Mutating a minibinder against a DUF2190 family protein

The target was a DUF2190 family protein, or possibly one domain of it.

Target sequence: MIKFNRISQIERSEYPFEDAVLKNDALNGDFGTITDGEFDTAAASFKAIMQNETGDDMGMPEYKIKAGEHVRVLDLTKFNGQAIEVYGAQLPAAYAKGDKLKSNASGKLVSGATVAPYLEVTDIVGNKIGLVAKIVAATAPVSGN

Starting binder sequence: DDYYNYLRVRSVVEDFLWKAKKKGKFNLKKFEKAQSELMELVRQNPSISNKEIRKEMRRLLRQ

In silico complex, binder last:
């Protein structure tokens, strides 16, 4: 699952979510694309499910969502230079501070991104239960500010 | 491990925060205080339900 690093990051942002219908079963936090109102997982994508559920399973890192349900999708390109936290199923198999992450076809993060957009790992949470990553969007300069 | 409880609290706080922004009722200091109080509540009551966390969030936002 993904969360904003601090709630203060939300103060100046416009409402960043798109509504979509889930094409295939997925987990909260899976990365993908929207095509004709339909979300599916995709490699090298920069949108992710950030669902909030009202049940007692809300906030579980590996919350499962069935195909055909409506999902709330965050466009990470709107948050260039800001930080997110990643926990659970979207975590790379191995990660370290400084790694540049992209999505794979299953909507999970992998290392080895060479071009924006990517997530740059800036911190490790606890005993590797999660990571903090800076958002580096394709339309922003990666240097010089 | 307390990370599950952190994720529960943050999920409630962010949900209420986005709803408040959509309605133009955002107050960062109030939400930061509420997050801290919910973290303490959940730390003291680890088995508290998400329903009760949301109830307490509503109470804190009315103050």
């Amino acid at each position: 699952m993904i969360k904003f690093n601090r709630i203060s990051q939300i103060e100046r942002s416009e409402y960043p979510f798109e509504d979509a219908v889930l094409k295939n079963d997925a987990l909260n936090g899976d990365f993908g694309t929207i095509t004709d109102g339909e979300f599916d997982t995709a490699a090298a994508s920069f949108k992710a499910i950030m669902q909030n559920e009202t049940g007692d399973d809300m906030g579980m890192p590996e919350y499962k969502i069935k195909a055909g349900e409506h999902v709330r999708v965050l466009d990470l390109t709107k948050f260039n230079g800001q930080a997110i936290e990643v926990y659970g199923a979207q975590l790379p198999a191995a990660y370290a501070k400084g790694d540049k992450l992209k999505s794979n076809a299953s909507g999970k993060l992998v290392s080895g991104a060479t071009v924006a957009p990517y997530l740059e790992v800036t911190d490790i949470v606890g005993n590797k239960i999660g990571l903090v990553a800076k958002i580096v969007a394709a339309t922003a300069p990666v240097s010089g500010n | 491990d307390d990370y599950y409880n952190y994720l529960r609290v943050r999920s409630v706080v962010e949900d209420f925060l986005w709803k408040a922004k959509k309605k133009g009722k955002f107050n960062l200091k109030k939400f930061e205080k509420a997050q801290s109080e919910l973290m303490e509540l959940v730390r003291q009551n680890p088995s508290i339900s998400n329903k009760e966390i949301r109830k307490e969030m509503r109470r804190l936002l009315r103050q």

Every structure and binding outcome here was predicted by computation, with no affinity measurements behind it.

Round 1 tried Gln35Glu in the binder's second helix, where the glutamine grazed target Ile7. The variant brought no predicted gain or loss, so the starting design remained the incumbent, the best design so far. Glutamate grazed Ile7 too, suggesting that such a marginal contact could tolerate a charge.

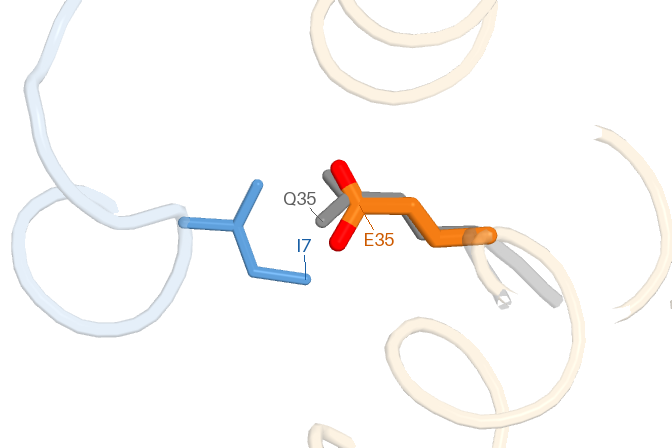
Gln35Glu is shown beside target Ile7, with the old side chain in gray, the new one in orange and target residues in blue. The close-ups each come from a single predicted structure, whose polar contacts are dashed; the text counts only contacts that most of the models share.

Round 2 combined Arg10His + Leu17Glu + Glu32Gln + Asn50Gly. In the first helix, Arg10 had hydrogen-bonded to the backbone of target Phe4 and Asn5, and Leu17 had rested on target Ile7 and Ile10. Glu32 had touched target Ile7, while Asn50, in the third helix, had hydrogen-bonded to target Gly55 and Asp56. Set against the incumbent, the variant's predicted binding was far inferior, and it was discarded. No reliable pose emerged. A charge beside two isoleucines and lost hydrogen bonds were both plausible causes.

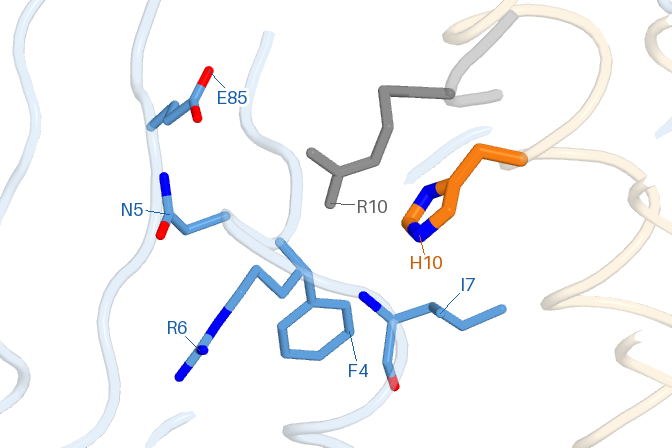
Arg10His is shown with target Phe4, Asn5, Arg6, Ile7 and Glu85.

Round 3 paired Trp18Val + Ser49Asn. Trp18, in the first helix, had lain against target Phe4, Ile10, Tyr15, Pro16 and Phe17, whereas loop residue Ser49 had only brushed target Asp56. The binder bearing both badly underperformed the incumbent in the prediction and could not be placed with confidence. The likelier cause was that valine was too small to cover the tryptophan's largely aromatic patch.

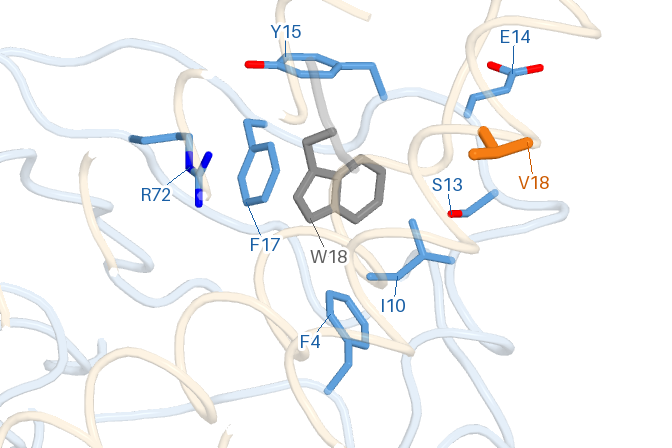
Trp18Val, laid onto the earlier design's pose, is shown with target Phe4, Ile10, Tyr15 and Phe17.

Round 4 tested Arg54Lys in the third helix, where the arginine skimmed target Glu53, Thr54 and Met58. Computed binding came out about equal to the incumbent's, and arginine stayed. Lysine skimmed only Thr54, but it preserved the charge, and the lost contacts had probably contributed little.

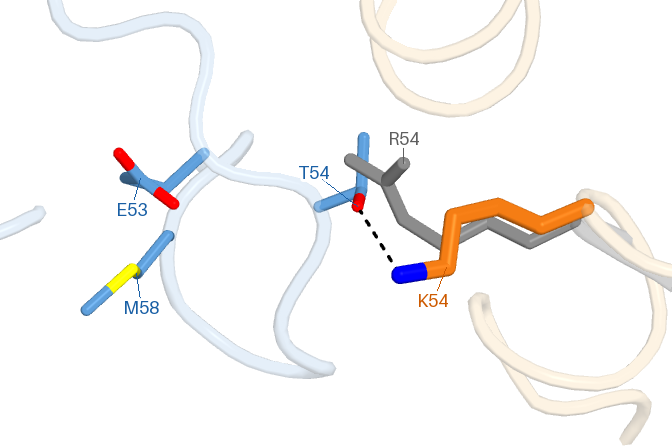
Arg54Lys is shown with target Glu53, Thr54 and Met58.

Round 5 made Arg10Trp + Val13Trp + Leu17Ile + Leu28Tyr. Arg10 had bonded to the target backbone, and the other three had all touched target Ile7, with Leu28 also reaching target Ser8 and Glu11. The variant offered no predicted advantage or penalty and was not adopted. Trp10 spread over target Lys3, Phe4, Arg6, Ile7 and Ile10, and the other replacements kept their predecessors' partners. However, hydrogen bonds from binder Tyr6 to target Glu85 and binder Ser11 to target Lys3 vanished, perhaps offsetting the added packing.

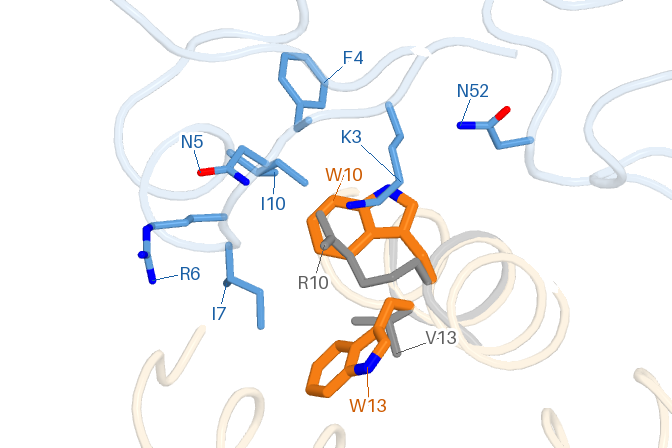
Arg10Trp and Val13Trp are shown with target Lys3, Phe4, Arg6, Ile7 and Ile10.

Round 6 introduced Leu7Glu + Gln35Ala. Leu7, in the first helix, had nestled among target Met1, Lys3, Pro61 and Tyr87, while Gln35 had scarcely reached target Ile7. Modelled binding proved far inferior to the incumbent's, with no dependable pose. Burying a carboxylate in the leucine's mostly nonpolar site was the more probable problem.

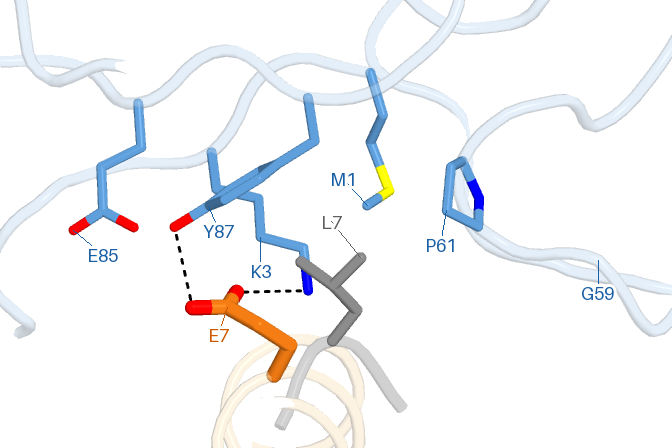
Leu7Glu is shown with target Met1, Lys3, Pro61 and Tyr87.

Round 7 combined Arg10Trp + Lys22Met + Phe26Ile + Asn50His. Arg10 and Asn50 had supplied hydrogen bonds to the target backbone, Lys22 had leaned on target Tyr15, and loop residue Phe26 on target Glu11. This binder was predicted to outperform the incumbent and replaced it, carrying all four mutations forward. Trp10 covered target Lys3, Phe4, Arg6 and Ile7, Met22 and Ile26 kept the existing partners, and His50 bonded to the backbone of target Gly55. Binder Tyr6 and Glu14 gained hydrogen bonds to target Lys3 and Asn52, respectively, although binder Ser11 lost its bond to Lys3. Broader nonpolar packing may have helped, but Trp10 had also appeared in the neutral round 5, and no single mutation could be credited.

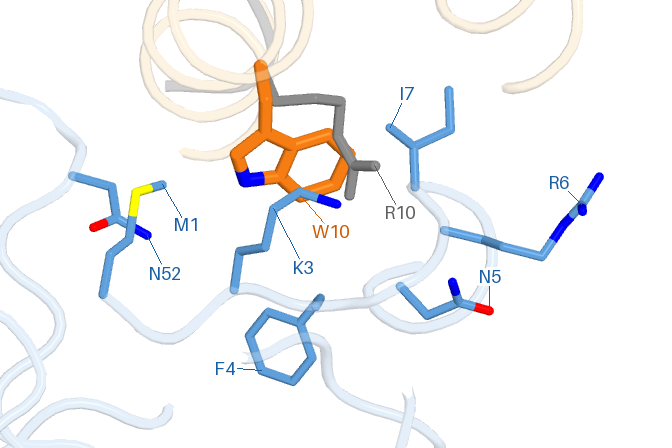
Arg10Trp is shown with target Lys3, Phe4, Arg6 and Ile7.

Round 8 tried Tyr3Ile + Leu7Asp + Trp18Val + Phe31Ile. Tyr3 had touched target Ile129, Leu7 and Trp18 had occupied their nonpolar sites, and Phe31, in the second helix, had met target Ile7. Predicted binding came out far weaker than the incumbent's, and no trustworthy pose was found. An acid at position 7 and valine at 18 had each accompanied an earlier collapse, making them the leading suspects.

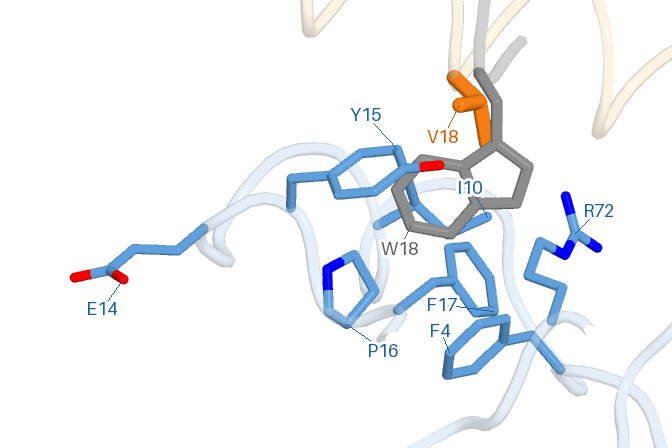
Trp18Val is shown with target Phe4, Ile10, Tyr15, Pro16 and Phe17.

Round 9 made Asp15Glu + Phe31Tyr + Gln35Ile + His50Asn. Asp15 had contacted target Glu53, Phe31 and Gln35 had bordered target Ile7, and His50 had bonded to target Gly55. The variant was neither a gain nor a loss in the model, and the incumbent stood. Ile35 settled against Ile7 as Tyr31 eased away, Glu15 brushed target Asn52, and the backbone of Asn50 bonded to target Asp56. Binder Tyr6 lost its bond to target Glu85. These small trades may have cancelled out.

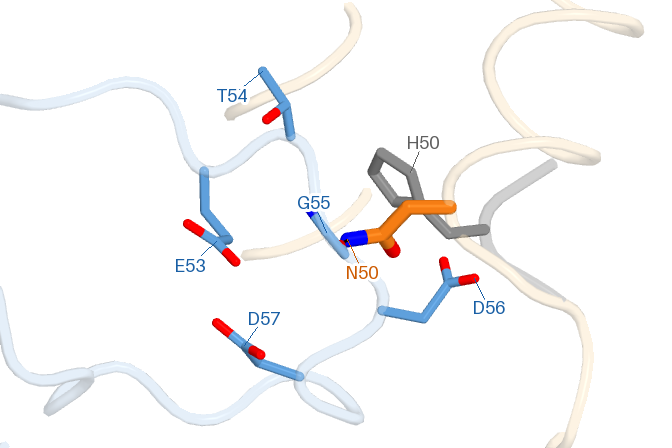
His50Asn is shown with target Glu53 through Asp57.

Round 10 tested Phe31Ser alone, replacing a ring that lay against target Ile7. Its computed binding was superior to the incumbent's, so Ser31 was carried forward. Serine still touched Ile7, while binder Trp18 gained contact with target Ser13 and binder Ile26 with target Ile10. The smaller side chain may have let neighboring residues settle closer to the target.

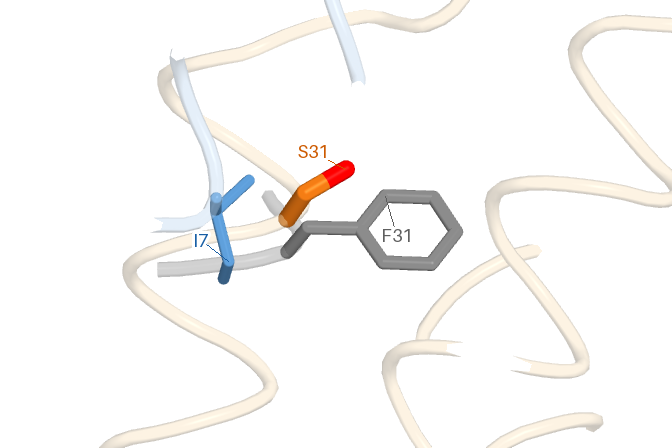
Phe31Ser is shown beside target Ile7.

Round 11 combined Trp10Lys + Gln35Glu + Met39Tyr + His50Ile. Trp10 had spanned target Lys3, Phe4, Arg6, Ile7 and Ile10, Gln35 had touched target Ile7, and His50 target Gly55 and Asp56. Met39 had lacked a consistent partner. The binder bearing these mutations fell far short of the incumbent in the prediction and had no credible pose. Gln35Glu had been harmless on the starting design, so suspicion fell more on lysine, which removed a broad ring near positively charged target residues.

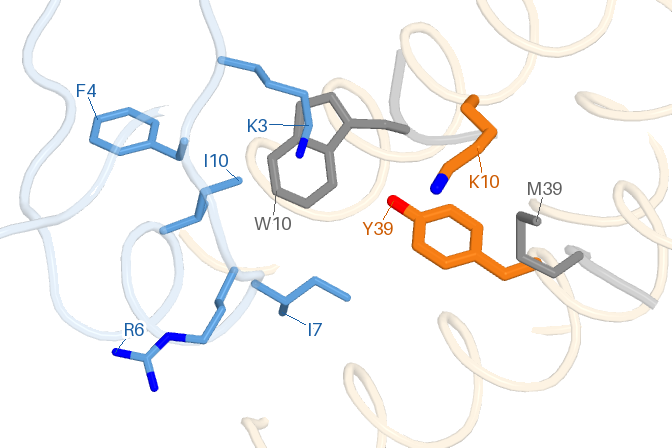
Trp10Lys and Met39Tyr, laid onto the earlier design's pose, are shown with target Lys3, Phe4, Arg6, Ile7 and Ile10.

Round 12 paired Tyr6Lys + Leu17Asn. Tyr6 had both packed against and hydrogen-bonded to target Lys3 and Glu85, while Leu17 had touched target Ile7 and Ile10. Modelled binding came out weaker than the incumbent's, and the pair was rejected. Lys6 found no lasting partner, and binder Leu7 and Arg8 lost target Met60. Asn17 retained both isoleucines, so the missing tyrosine seemed the likelier cause, though a polar amide probably suited that surface poorly.

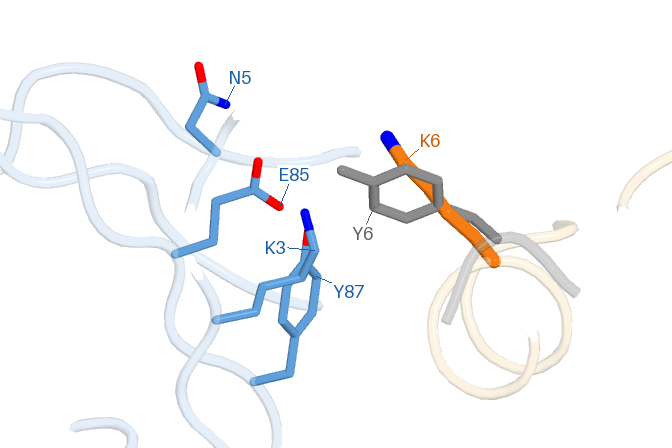
Tyr6Lys is shown with target Lys3, Asn5, Glu85 and Tyr87.

Round 13 made Ser31Phe + His50Asn, restoring two starting residues. Ser31 had touched target Ile7, and His50 target Gly55 and Asp56. The variant was predicted to bind worse and was dropped. Asn50 made only glancing contacts, and with Phe31 back, the contacts gained in round 10 disappeared. Since His50Asn had been part of the neutral round 9, renewed bulk at position 31 was the more consistent explanation.

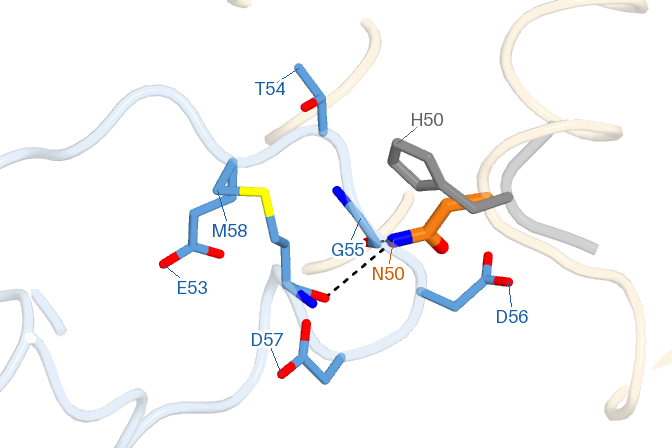
His50Asn is shown with target Glu53 through Met58.

Round 14 tried Arg8Asp + Ser11Asp + Glu14Met + Leu28Ser. Arg8 had rested on target Met60, and the backbone of Ser11 had bonded to target Asn52. Binder Glu14 had also bonded to Asn52 and formed a salt bridge with target Arg72, while Leu28 had covered target Ile7, Ser8 and Glu11. Against the incumbent, predicted binding was far inferior, and the pose was unresolved. Losing the salt bridge, shrinking the leucine and adding acids near an acidic target loop could each have contributed.

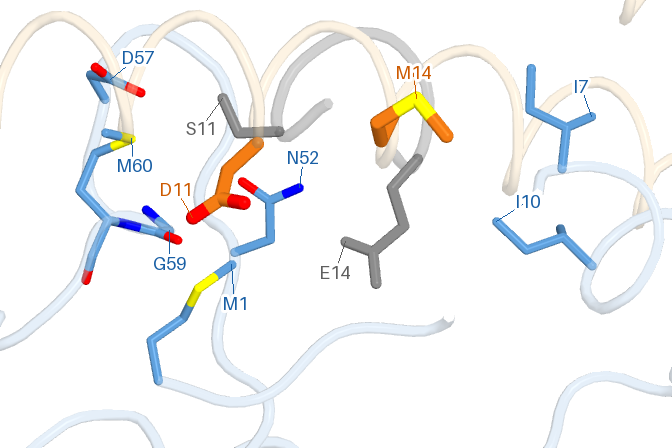
Glu14Met and Ser11Asp, laid onto the earlier design's pose, are shown with target Ile7, Ile10, Asn52, Asp57 and Met60.

Round 15 paired Trp10Val + Ile26Gly. Trp10 had covered its patch around target Phe4 and Ile7, and Ile26 had touched target Ile10 and Glu11. This binder underperformed the incumbent by a wide predicted margin and was set aside. Val10 reached only target Lys3, Gly26 had no stable contact, and binder Leu7 lost target Met60 and Pro61. New contacts elsewhere apparently could not compensate for the lost packing.

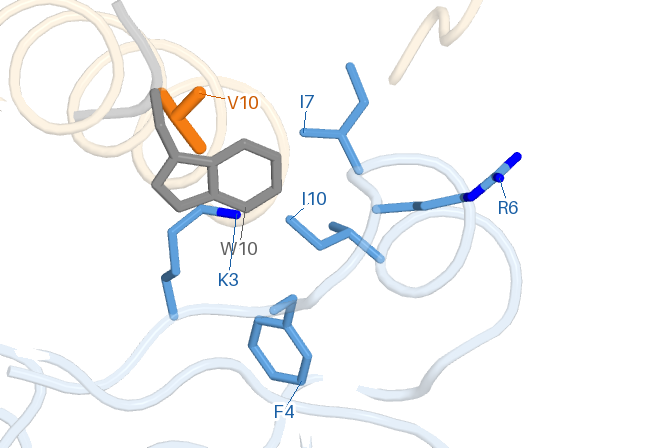
Trp10Val is shown with target Lys3, Phe4, Arg6, Ile7 and Ile10.

Round 16 tested Asp2His + Leu17Ala. Asp2, at the start of the first helix, had made no persistent contact, while Leu17 had touched target Ile7 and Ile10. Computed binding came out stronger than the incumbent's, and both mutations were kept. His2 also lacked a steady partner, and Ala17 retained only Ile10. Binder Tyr3 gained a hydrogen bond to the backbone of target Gly126, and binder Lys21 met target Glu11, while the contacts gained in round 10 were lost. A small nonpolar residue may have eased the fit, but the contacts did not clearly explain the improvement or apportion it.

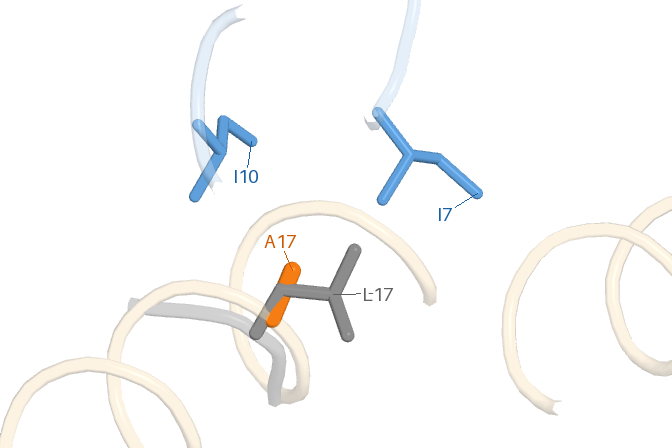
Leu17Ala is shown with target Ile7 and Ile10.

That variant was the best overall, with a confidently modelled interface and predicted binding far better than the starting design's. It carried Asp2His + Arg10Trp + Leu17Ala + Lys22Met + Phe26Ile + Phe31Ser + Asn50His.

Final binder sequence: DHYYNYLRVWSVVEDFAWKAKMKGKINLKKSEKAQSELMELVRQNPSISHKEIRKEMRRLLRQ

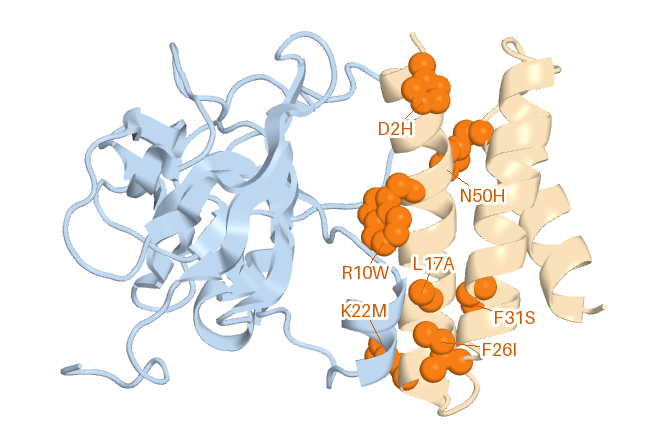
The whole final complex is shown with the target in pale blue, the binder in pale orange and the side chains that differ from the start as orange spheres.

The predictions favored a binder whose first helix carried most of the interface. It presented leucine at position 7 to target Met1, Pro61 and Tyr87, tryptophan at 10 to target Phe4, Ile7 and their neighbors, and tryptophan at 18 to the patch around target Tyr15 and Phe17. Polar support came from tyrosine at 6, bonded to target Lys3 and Glu85, and glutamate at 14, paired with target Arg72. Nonpolar residues at 26 and 28 and histidine at 50 contacted the flanks.

Near target Ile7 and Ile10, the predictions preferred serine to phenylalanine at binder position 31 and accommodated alanine at 17, while positions 35 and 54 tolerated conservative changes. They argued against acids at 7, polar residues at 17, smaller replacements for either tryptophan, and removing Tyr6 or Glu14, although each of these warnings came from mutations tested in combination.